# Side-chain changes in a minibinder against a DUF2493 domain-containing protein

The target is a DUF2493 domain-containing protein from Candidatus Cloacimonadota.

Target sequence: MKLAVIGNKDFFGYKLFCKTISRHQNITTIISGGAPGTDAMAKRYAAENEIDFLEFPPQYDKFGPEAKHYRDRQIVDNCDMVLAFWDGNCEGTSYTIDYARKIKKKVIIKKIICQDVHI

Starting binder sequence: GIDLEKLKEEAYEAIDDANFLAHETLDSMKEDSGVSKKEIEAFESVAEPIIRFLYSILKIILILEAQ

All structures and effects described here come from computation, and none has been measured in an experiment.

## 1. E24D

Glu24, in the binder's first helix, packs against target Lys19 and forms a salt bridge with it. With E24D, predicted binding is essentially unchanged, and the starting sequence remains the working design. Aspartate loses the packing but keeps the salt bridge, which suggests that side-chain length matters little here.

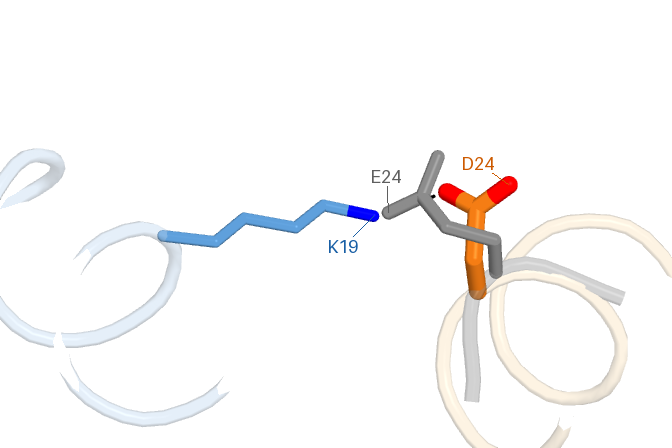
E24D beside target Lys19, with the old side chain in gray, the new one in orange and target residues in blue. Each close-up shows one of several predicted models, with close polar atoms joined by dashes; the text follows the consensus of the predictions, so the two can differ.

## 2. L62H

L62H replaces a leucine in the binder's second helix that rests on target Val117. The variant is predicted to bind worse and is dropped. Histidine still reaches Val117, but its polar ring is probably a poorer partner for a hydrophobic side chain.

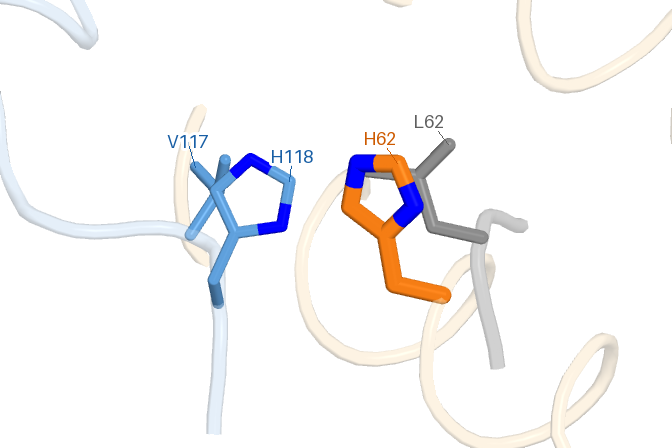
L62H with target Val117 and His118.

## 3. K59M

Lys59, in the second helix, lies against target Val117 and Ile119. K59M makes predicted binding much worse and is not kept. The variant has no reliable placement on the target, so its contacts cannot be read. Methionine should suit these hydrophobic neighbors, so the missing charge may be responsible, perhaps through attraction to nearby target Asp116.

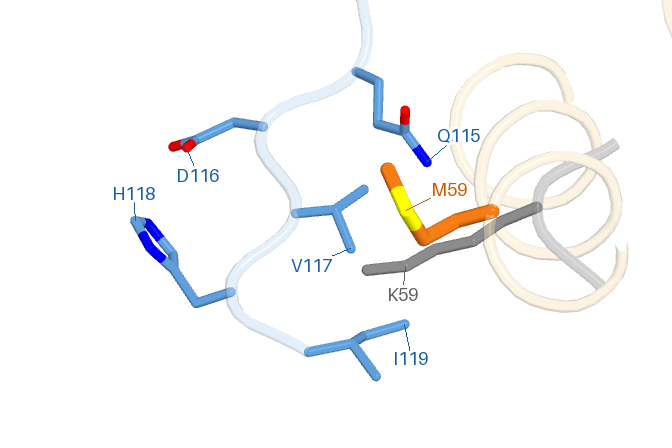
K59M with target residues Gln115 through Ile119.

## 4. E48M, R52M and K59W

All three changes fall in the second helix, where Glu48 packs on target Ile113, Arg52 hydrogen-bonds to the backbone of target Cys114, and Lys59 covers target Val117 and Ile119. The combination is predicted to bind much worse and is discarded. No dependable complex emerges. Methionine cannot reproduce the arginine's hydrogen bond, and the lysine is again missing, but the individual effects cannot be separated.

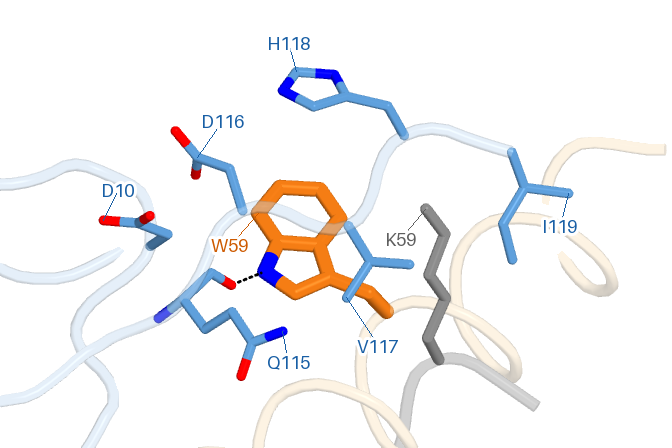
K59W with target Asp10 and Gln115 through Ile119.

## 5. E24Y, R52E and Y55F

This variant alters Glu24, which pairs with target Lys19, along with Arg52, which bonds to the target Cys114 backbone, and Tyr55. The tyrosine, in the second helix, hydrogen-bonds to the backbone of target Asp10 and Phe12 and packs against target Phe12, Cys114, Gln115 and Val117.

Predicted binding falls sharply, and the working design stands. The binding arrangement becomes uncertain. Removing an acid, reversing a charge and deleting the tyrosine hydroxyl could each contribute.

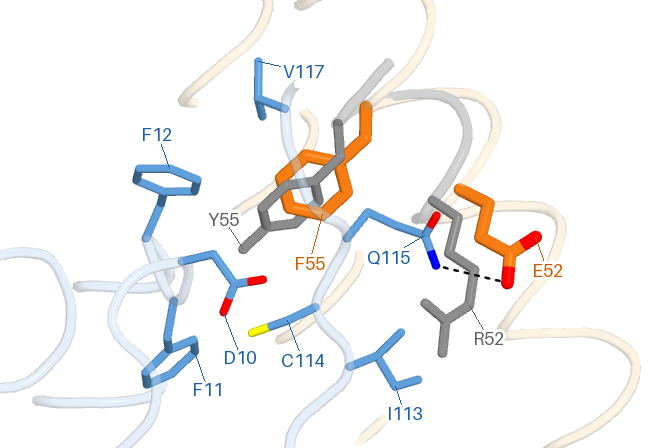
Y55F and R52E with target Asp10, Phe11, Phe12, Ile113, Cys114, Gln115 and Val117.

## 6. N19H

Asn19, in the binder's first helix, only grazes target Phe11, Leu16 and Ile113. The N19H variant is predicted to bind much better and becomes the working design. Histidine packs against target Phe11, Gly13 and Leu16 and hydrogen-bonds to the backbone of target Ile113. It plausibly suits this partly hydrophobic site better than asparagine, although the comparison does not show which new contacts, if any, are required.

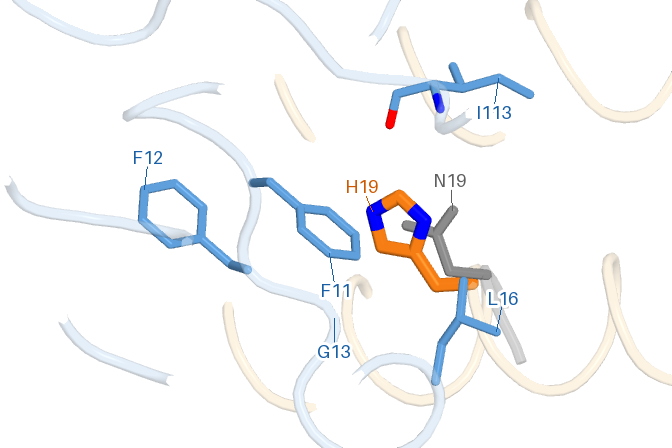
N19H with target Phe11, Phe12, Gly13, Leu16 and Ile113.

## 7. P49S

Pro49 sits in the binder's second helix and has no persistent contact with the target. P49S is predicted to bind worse, so proline stays. Serine makes no lasting contact either. Binder Tyr55 gains packing on target Asp10 but loses its bond to the target Phe12 backbone, and binder His19 leaves target Gly13. The effect is probably indirect, perhaps through a change in helix shape.

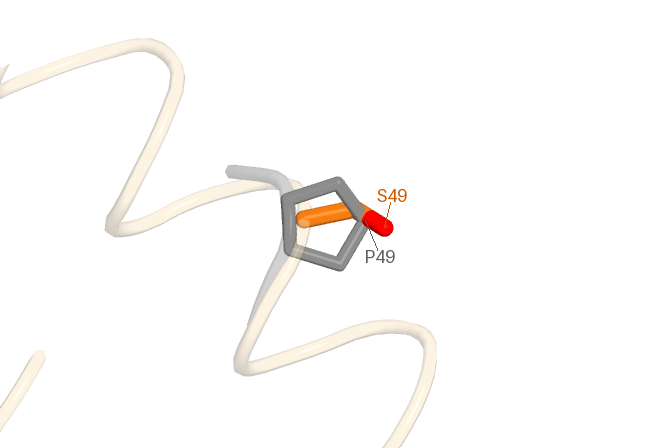
P49S, with no target residue near enough to be drawn.

## 8. I15L, D16N and L62E

In the first helix, Ile15 brushes target Phe12, while Asp16 packs along target Gly13, Tyr14 and Lys15 and hydrogen-bonds to the backbone of the latter two. In the second, Leu62 rests on target Val117. Changed together, they give a variant that is predicted to bind much worse and is set aside. Its position on the target is unresolved. Neutralizing Asp16 and putting a charge against a valine are both plausible costs, though neither is isolated.

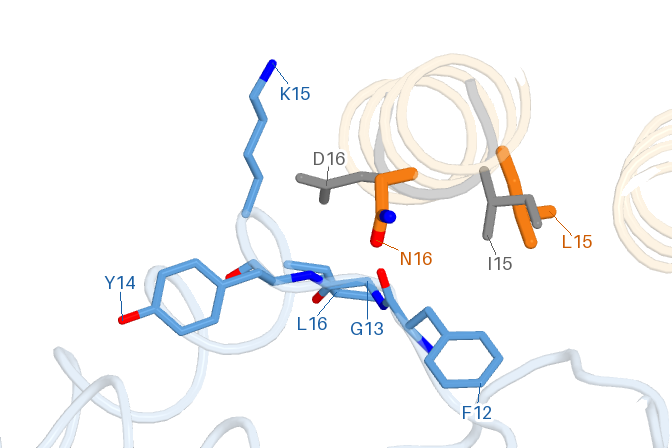
D16N and I15L, laid onto the earlier design's pose, with target Phe12 through Leu16.

## 9. E13S

E13S shortens a first-helix glutamate that has no regular partner on the target. The variant is predicted to bind about as well as the working design and is not adopted. Serine also makes no stable contact, consistent with a position that contributes little to the interface.

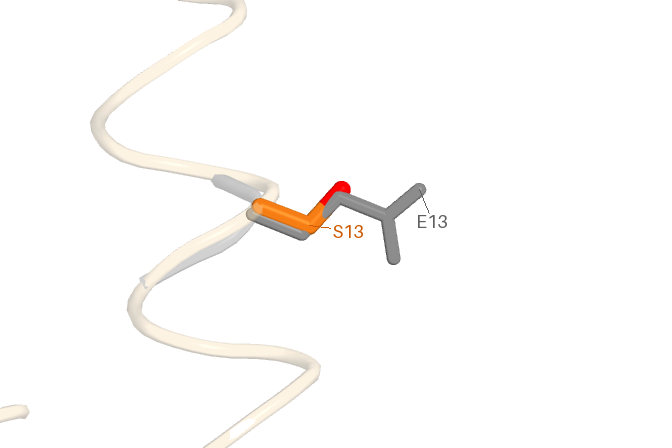
E13S, with no target residue within drawing range.

## 10. D16S

Here binder Asp16, which lies along target Gly13, Tyr14 and Lys15 and bonds to the backbone there, is changed alone. D16S is predicted to bind much worse and is rejected.

Serine keeps the backbone hydrogen bonds but packs only on Gly13, and a new salt bridge from binder Glu13 to target Lys15 does not compensate. Hydrogen bonding alone therefore seems insufficient. Aspartate probably adds both fit and a well-placed charge, since exposed backbone NH groups at the start of a helix, as here in the target, attract carboxylates.

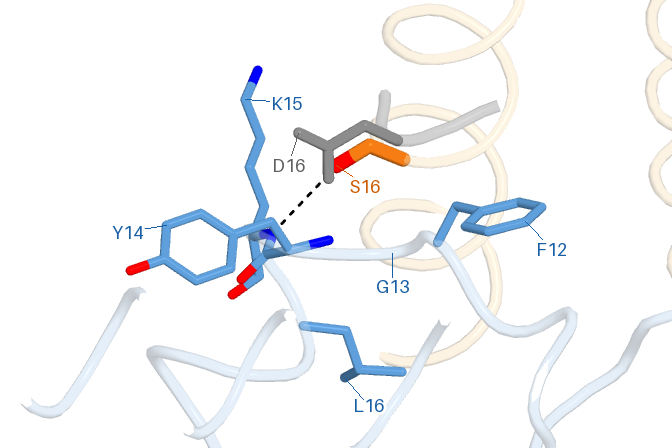
D16S with target Phe12, Gly13, Tyr14, Lys15 and Leu16.

## 11. S56A

Ser56, in the binder's second helix, hydrogen-bonds to target Gln115. Predicted binding is worse with S56A, and serine is retained. Alanine has no hydroxyl and makes no consistent contact with the target, so the lost bond is the likely cause.

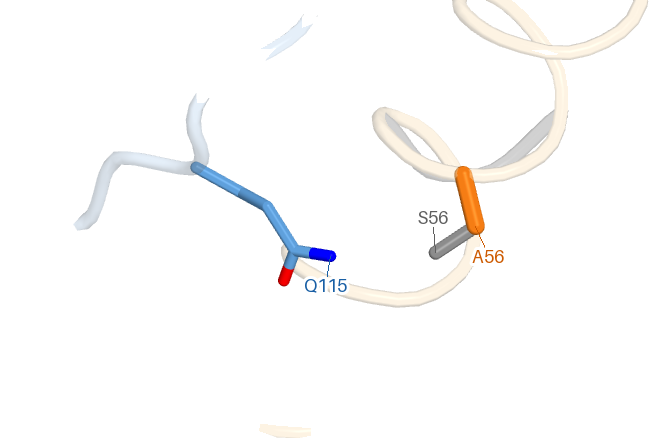
S56A beside target Gln115.

## 12. A66L

Near the binder's C-terminus, Ala66 makes only glancing contact with target Ile119. A66L yields a variant that is predicted to bind much worse and is not carried forward.

Leucine finds no lasting partner. Binder Tyr55 and Leu58 lose their packing on target Val117, and binder Ser56 loses its bond to target Gln115, although binder Glu13 gains a salt bridge with target Lys15. The larger side chain may disturb how the target's tail lies along the second helix.

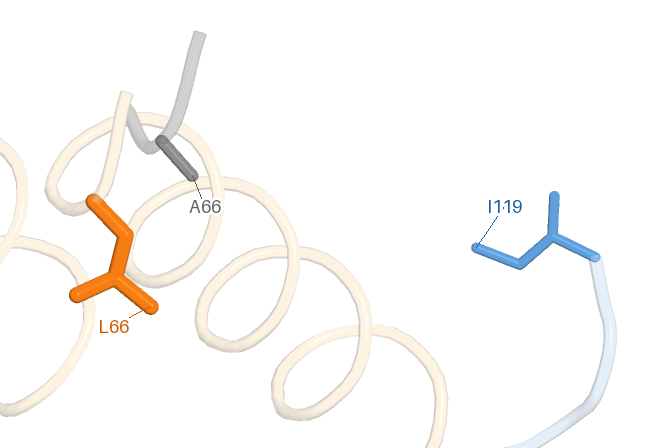
A66L beside target Ile119.

## 13. D17E

Asp17, in the first helix, forms a salt bridge with target Lys15. D17E makes no appreciable difference to predicted binding, so the working design keeps aspartate. Glutamate preserves the bridge, and binder His23 picks up a hydrogen bond to target Lys110. The flexible Lys15 side chain can presumably accommodate either acid.

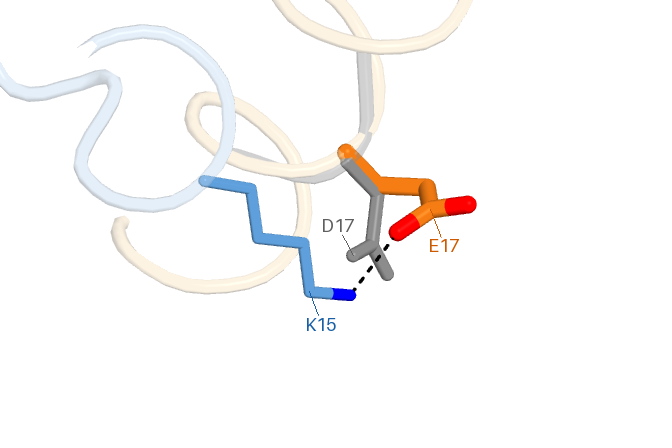
D17E beside target Lys15.

## 14. I51L

I51L replaces a second-helix isoleucine that packs against target Ile113. This variant is predicted to bind worse and is dropped. Leucine still touches Ile113, but binder Arg52 no longer does, while binder His23 gains contact with target Ile112. Because the two side chains are similar in size and hydrophobicity, the difference probably lies in their branching.

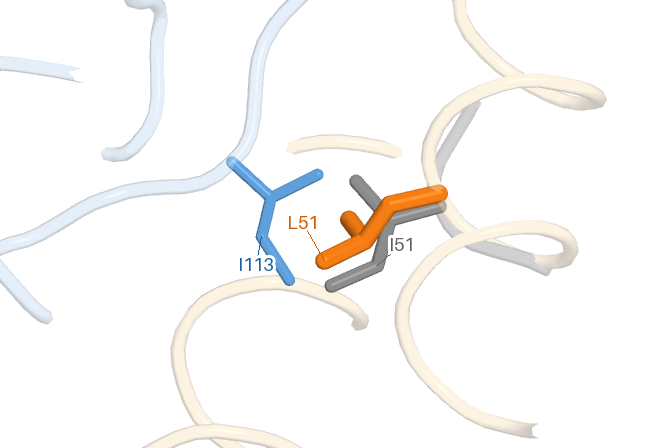
I51L beside target Ile113.

## 15. H23Q

In the working design, His23 of the first helix packs on target Leu16. With H23Q the design is predicted to bind better, and the change is carried forward alongside N19H.

Glutamine keeps the Leu16 contact and hydrogen-bonds to target Lys110. Elsewhere, binder Ile15 settles onto target Phe12, and binder Glu24 stops packing on target Lys19. A flexible amide may suit this basic patch better than a ring. The bond itself may not be the whole explanation, since histidine also reaches Lys110 in the D17E variant without a predicted gain.

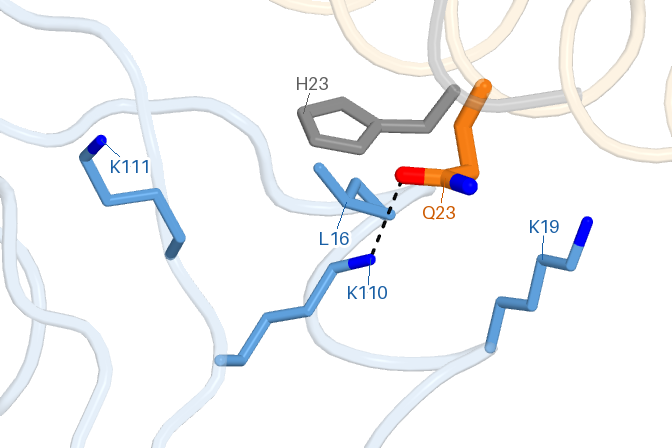
H23Q with target Leu16, Lys19, Lys110 and Lys111.

## 16. D27W

Asp27, in the binder's first helix, now forms a salt bridge with target Lys19. The D27W variant is predicted to bind much worse and is discarded.

Tryptophan trades the bridge for packing on target Arg23. Binder His19 gains contact with target Ile112 but leaves target Gly13, and binder Tyr55 loses both its bond to the target Phe12 backbone and its contact with target Val117. The ring probably removes useful charge pairing while also nudging the binder out of position.

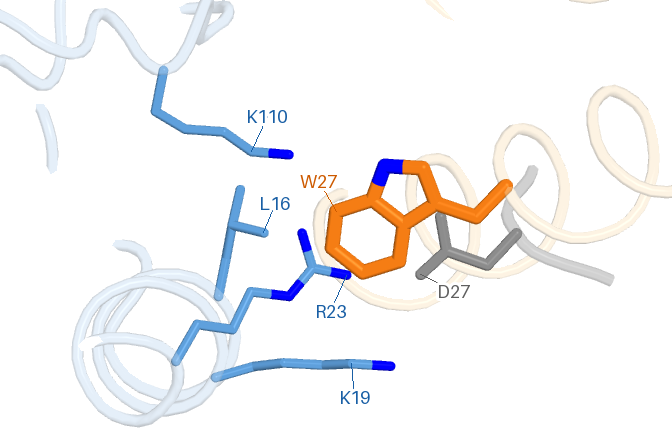
D27W with target Leu16, Lys19, Arg23 and Lys110.

## 17. Q23D, K37E and P49S

Binder Gln23 touches target Leu16 and hydrogen-bonds to target Lys110, whereas Lys37 and Pro49, both in the second helix, have no sustained target contacts. The triple variant is predicted to bind better and becomes the working design.

Asp23 keeps the Leu16 contact and forms salt bridges with target Lys19 and Lys110, while Glu37 and Ser49 remain without partners. The new charge pairing is a plausible explanation, and K37E makes the binder more negative still. None of the changes can be credited individually, however, and P49S alone is unfavorable in the earlier background.

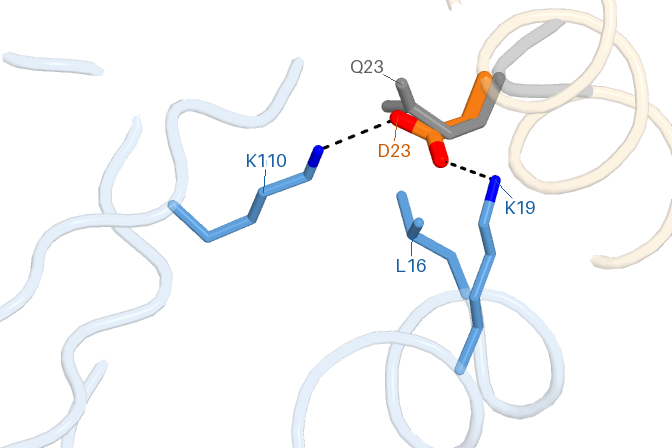
Q23D with target Leu16, Lys19 and Lys110.

## 18. H19T

H19T replaces the binder histidine that packs on target Phe11, Gly13 and Leu16 and bonds to the backbone of target Ile113. Predicted binding stays about level, and histidine is kept. Threonine touches only Leu16, and binder Arg52 loses its packing on Ile113. The contacts do not explain this tolerance. The ring and its hydrogen bond appear dispensable, at least in this background.

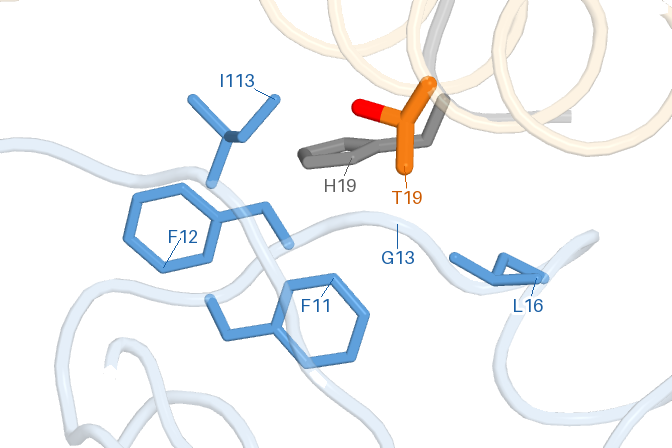
H19T with target Phe11, Phe12, Gly13, Leu16 and Ile113.

## 19. D16Y, D23W and E48D

This variant changes three binder acids. Asp16 packs along target Gly13, Tyr14 and Lys15 and bonds to their segment of backbone, Asp23 touches target Leu16 and pairs with target Lys19 and Lys110, and Glu48 rests on target Ile113. The result is predicted to bind much worse and is not kept.

The binder shifts on the target. Tyr16 packs on target Phe11, Phe12, Gly13 and Leu16 and bonds to the Gly13 backbone. Trp23 spreads over target Leu16, Phe85 and Lys110 through Ile112, bonding to the Lys111 backbone, while Asp48 stays on Ile113. The original bonds and salt bridges at positions 16 and 23 are gone, as is the bridge from binder Asp17 to target Lys15. Broad aromatic contact apparently fails to replace these polar interactions, though the changes cannot be judged separately.

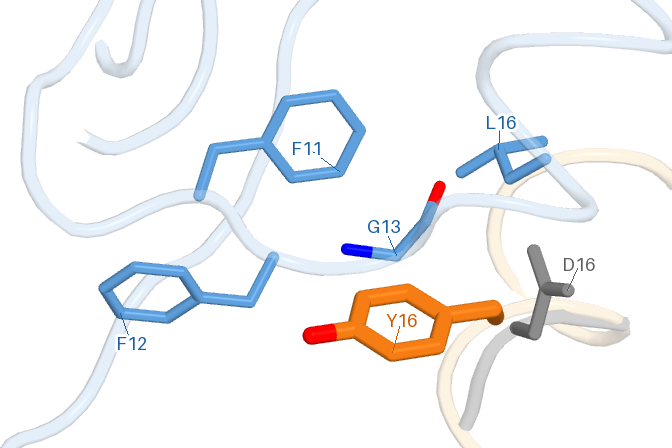
D16Y with target Phe11, Phe12, Gly13 and Leu16, with the old binder laid onto the new pose.

## Final design

The best design is variant 17, which differs from the start by N19H, H23D, K37E and P49S. It is predicted to bind much better than the starting sequence, and its interface is modelled with confidence.

Final binder sequence: GIDLEKLKEEAYEAIDDAHFLADETLDSMKEDSGVSEKEIEAFESVAESIIRFLYSILKIILILEAQ

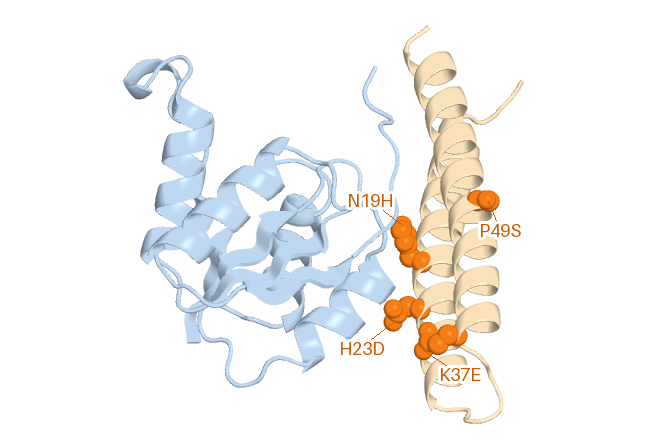
The final complex, with the target in pale blue, the binder in pale orange and the side chains that differ from the start as orange spheres.

## What the predictions favor

Along the binder's first helix, the predictions favor acids facing the target's basic surface. Asp16 belongs against the backbone of target Tyr14 and Lys15, and acids at binder positions 17, 23, 24 and 27 pair with target Lys15, Lys19, Arg23 and Lys110. Either acid serves at 17 and 24. At 23, glutamine is preferred to histidine, and aspartate is supported only as part of a combination. At 19, histidine is strongly preferred to asparagine, with threonine comparable in the final background. Binder Tyr12, Ile15 and Phe20 supply packing on target Phe12, Lys15 and Lys19.

Along the second helix, the predictions favor a close fit to the target's tail, with isoleucine at binder position 51, a hydroxyl at 56, lysine at 59, leucine at 62 and a small residue at 66. Binder Arg52 and Tyr55 bond to the target backbone and appear worth preserving, although they are changed only in combinations.

The changes to avoid are removing the acid at binder position 16 or 27, replacing Lys59 with a hydrophobic residue, putting a polar group at 62 and adding bulk at 66. Large aromatic substitutions appear only in variants predicted to bind much worse, even where they add contact with the target.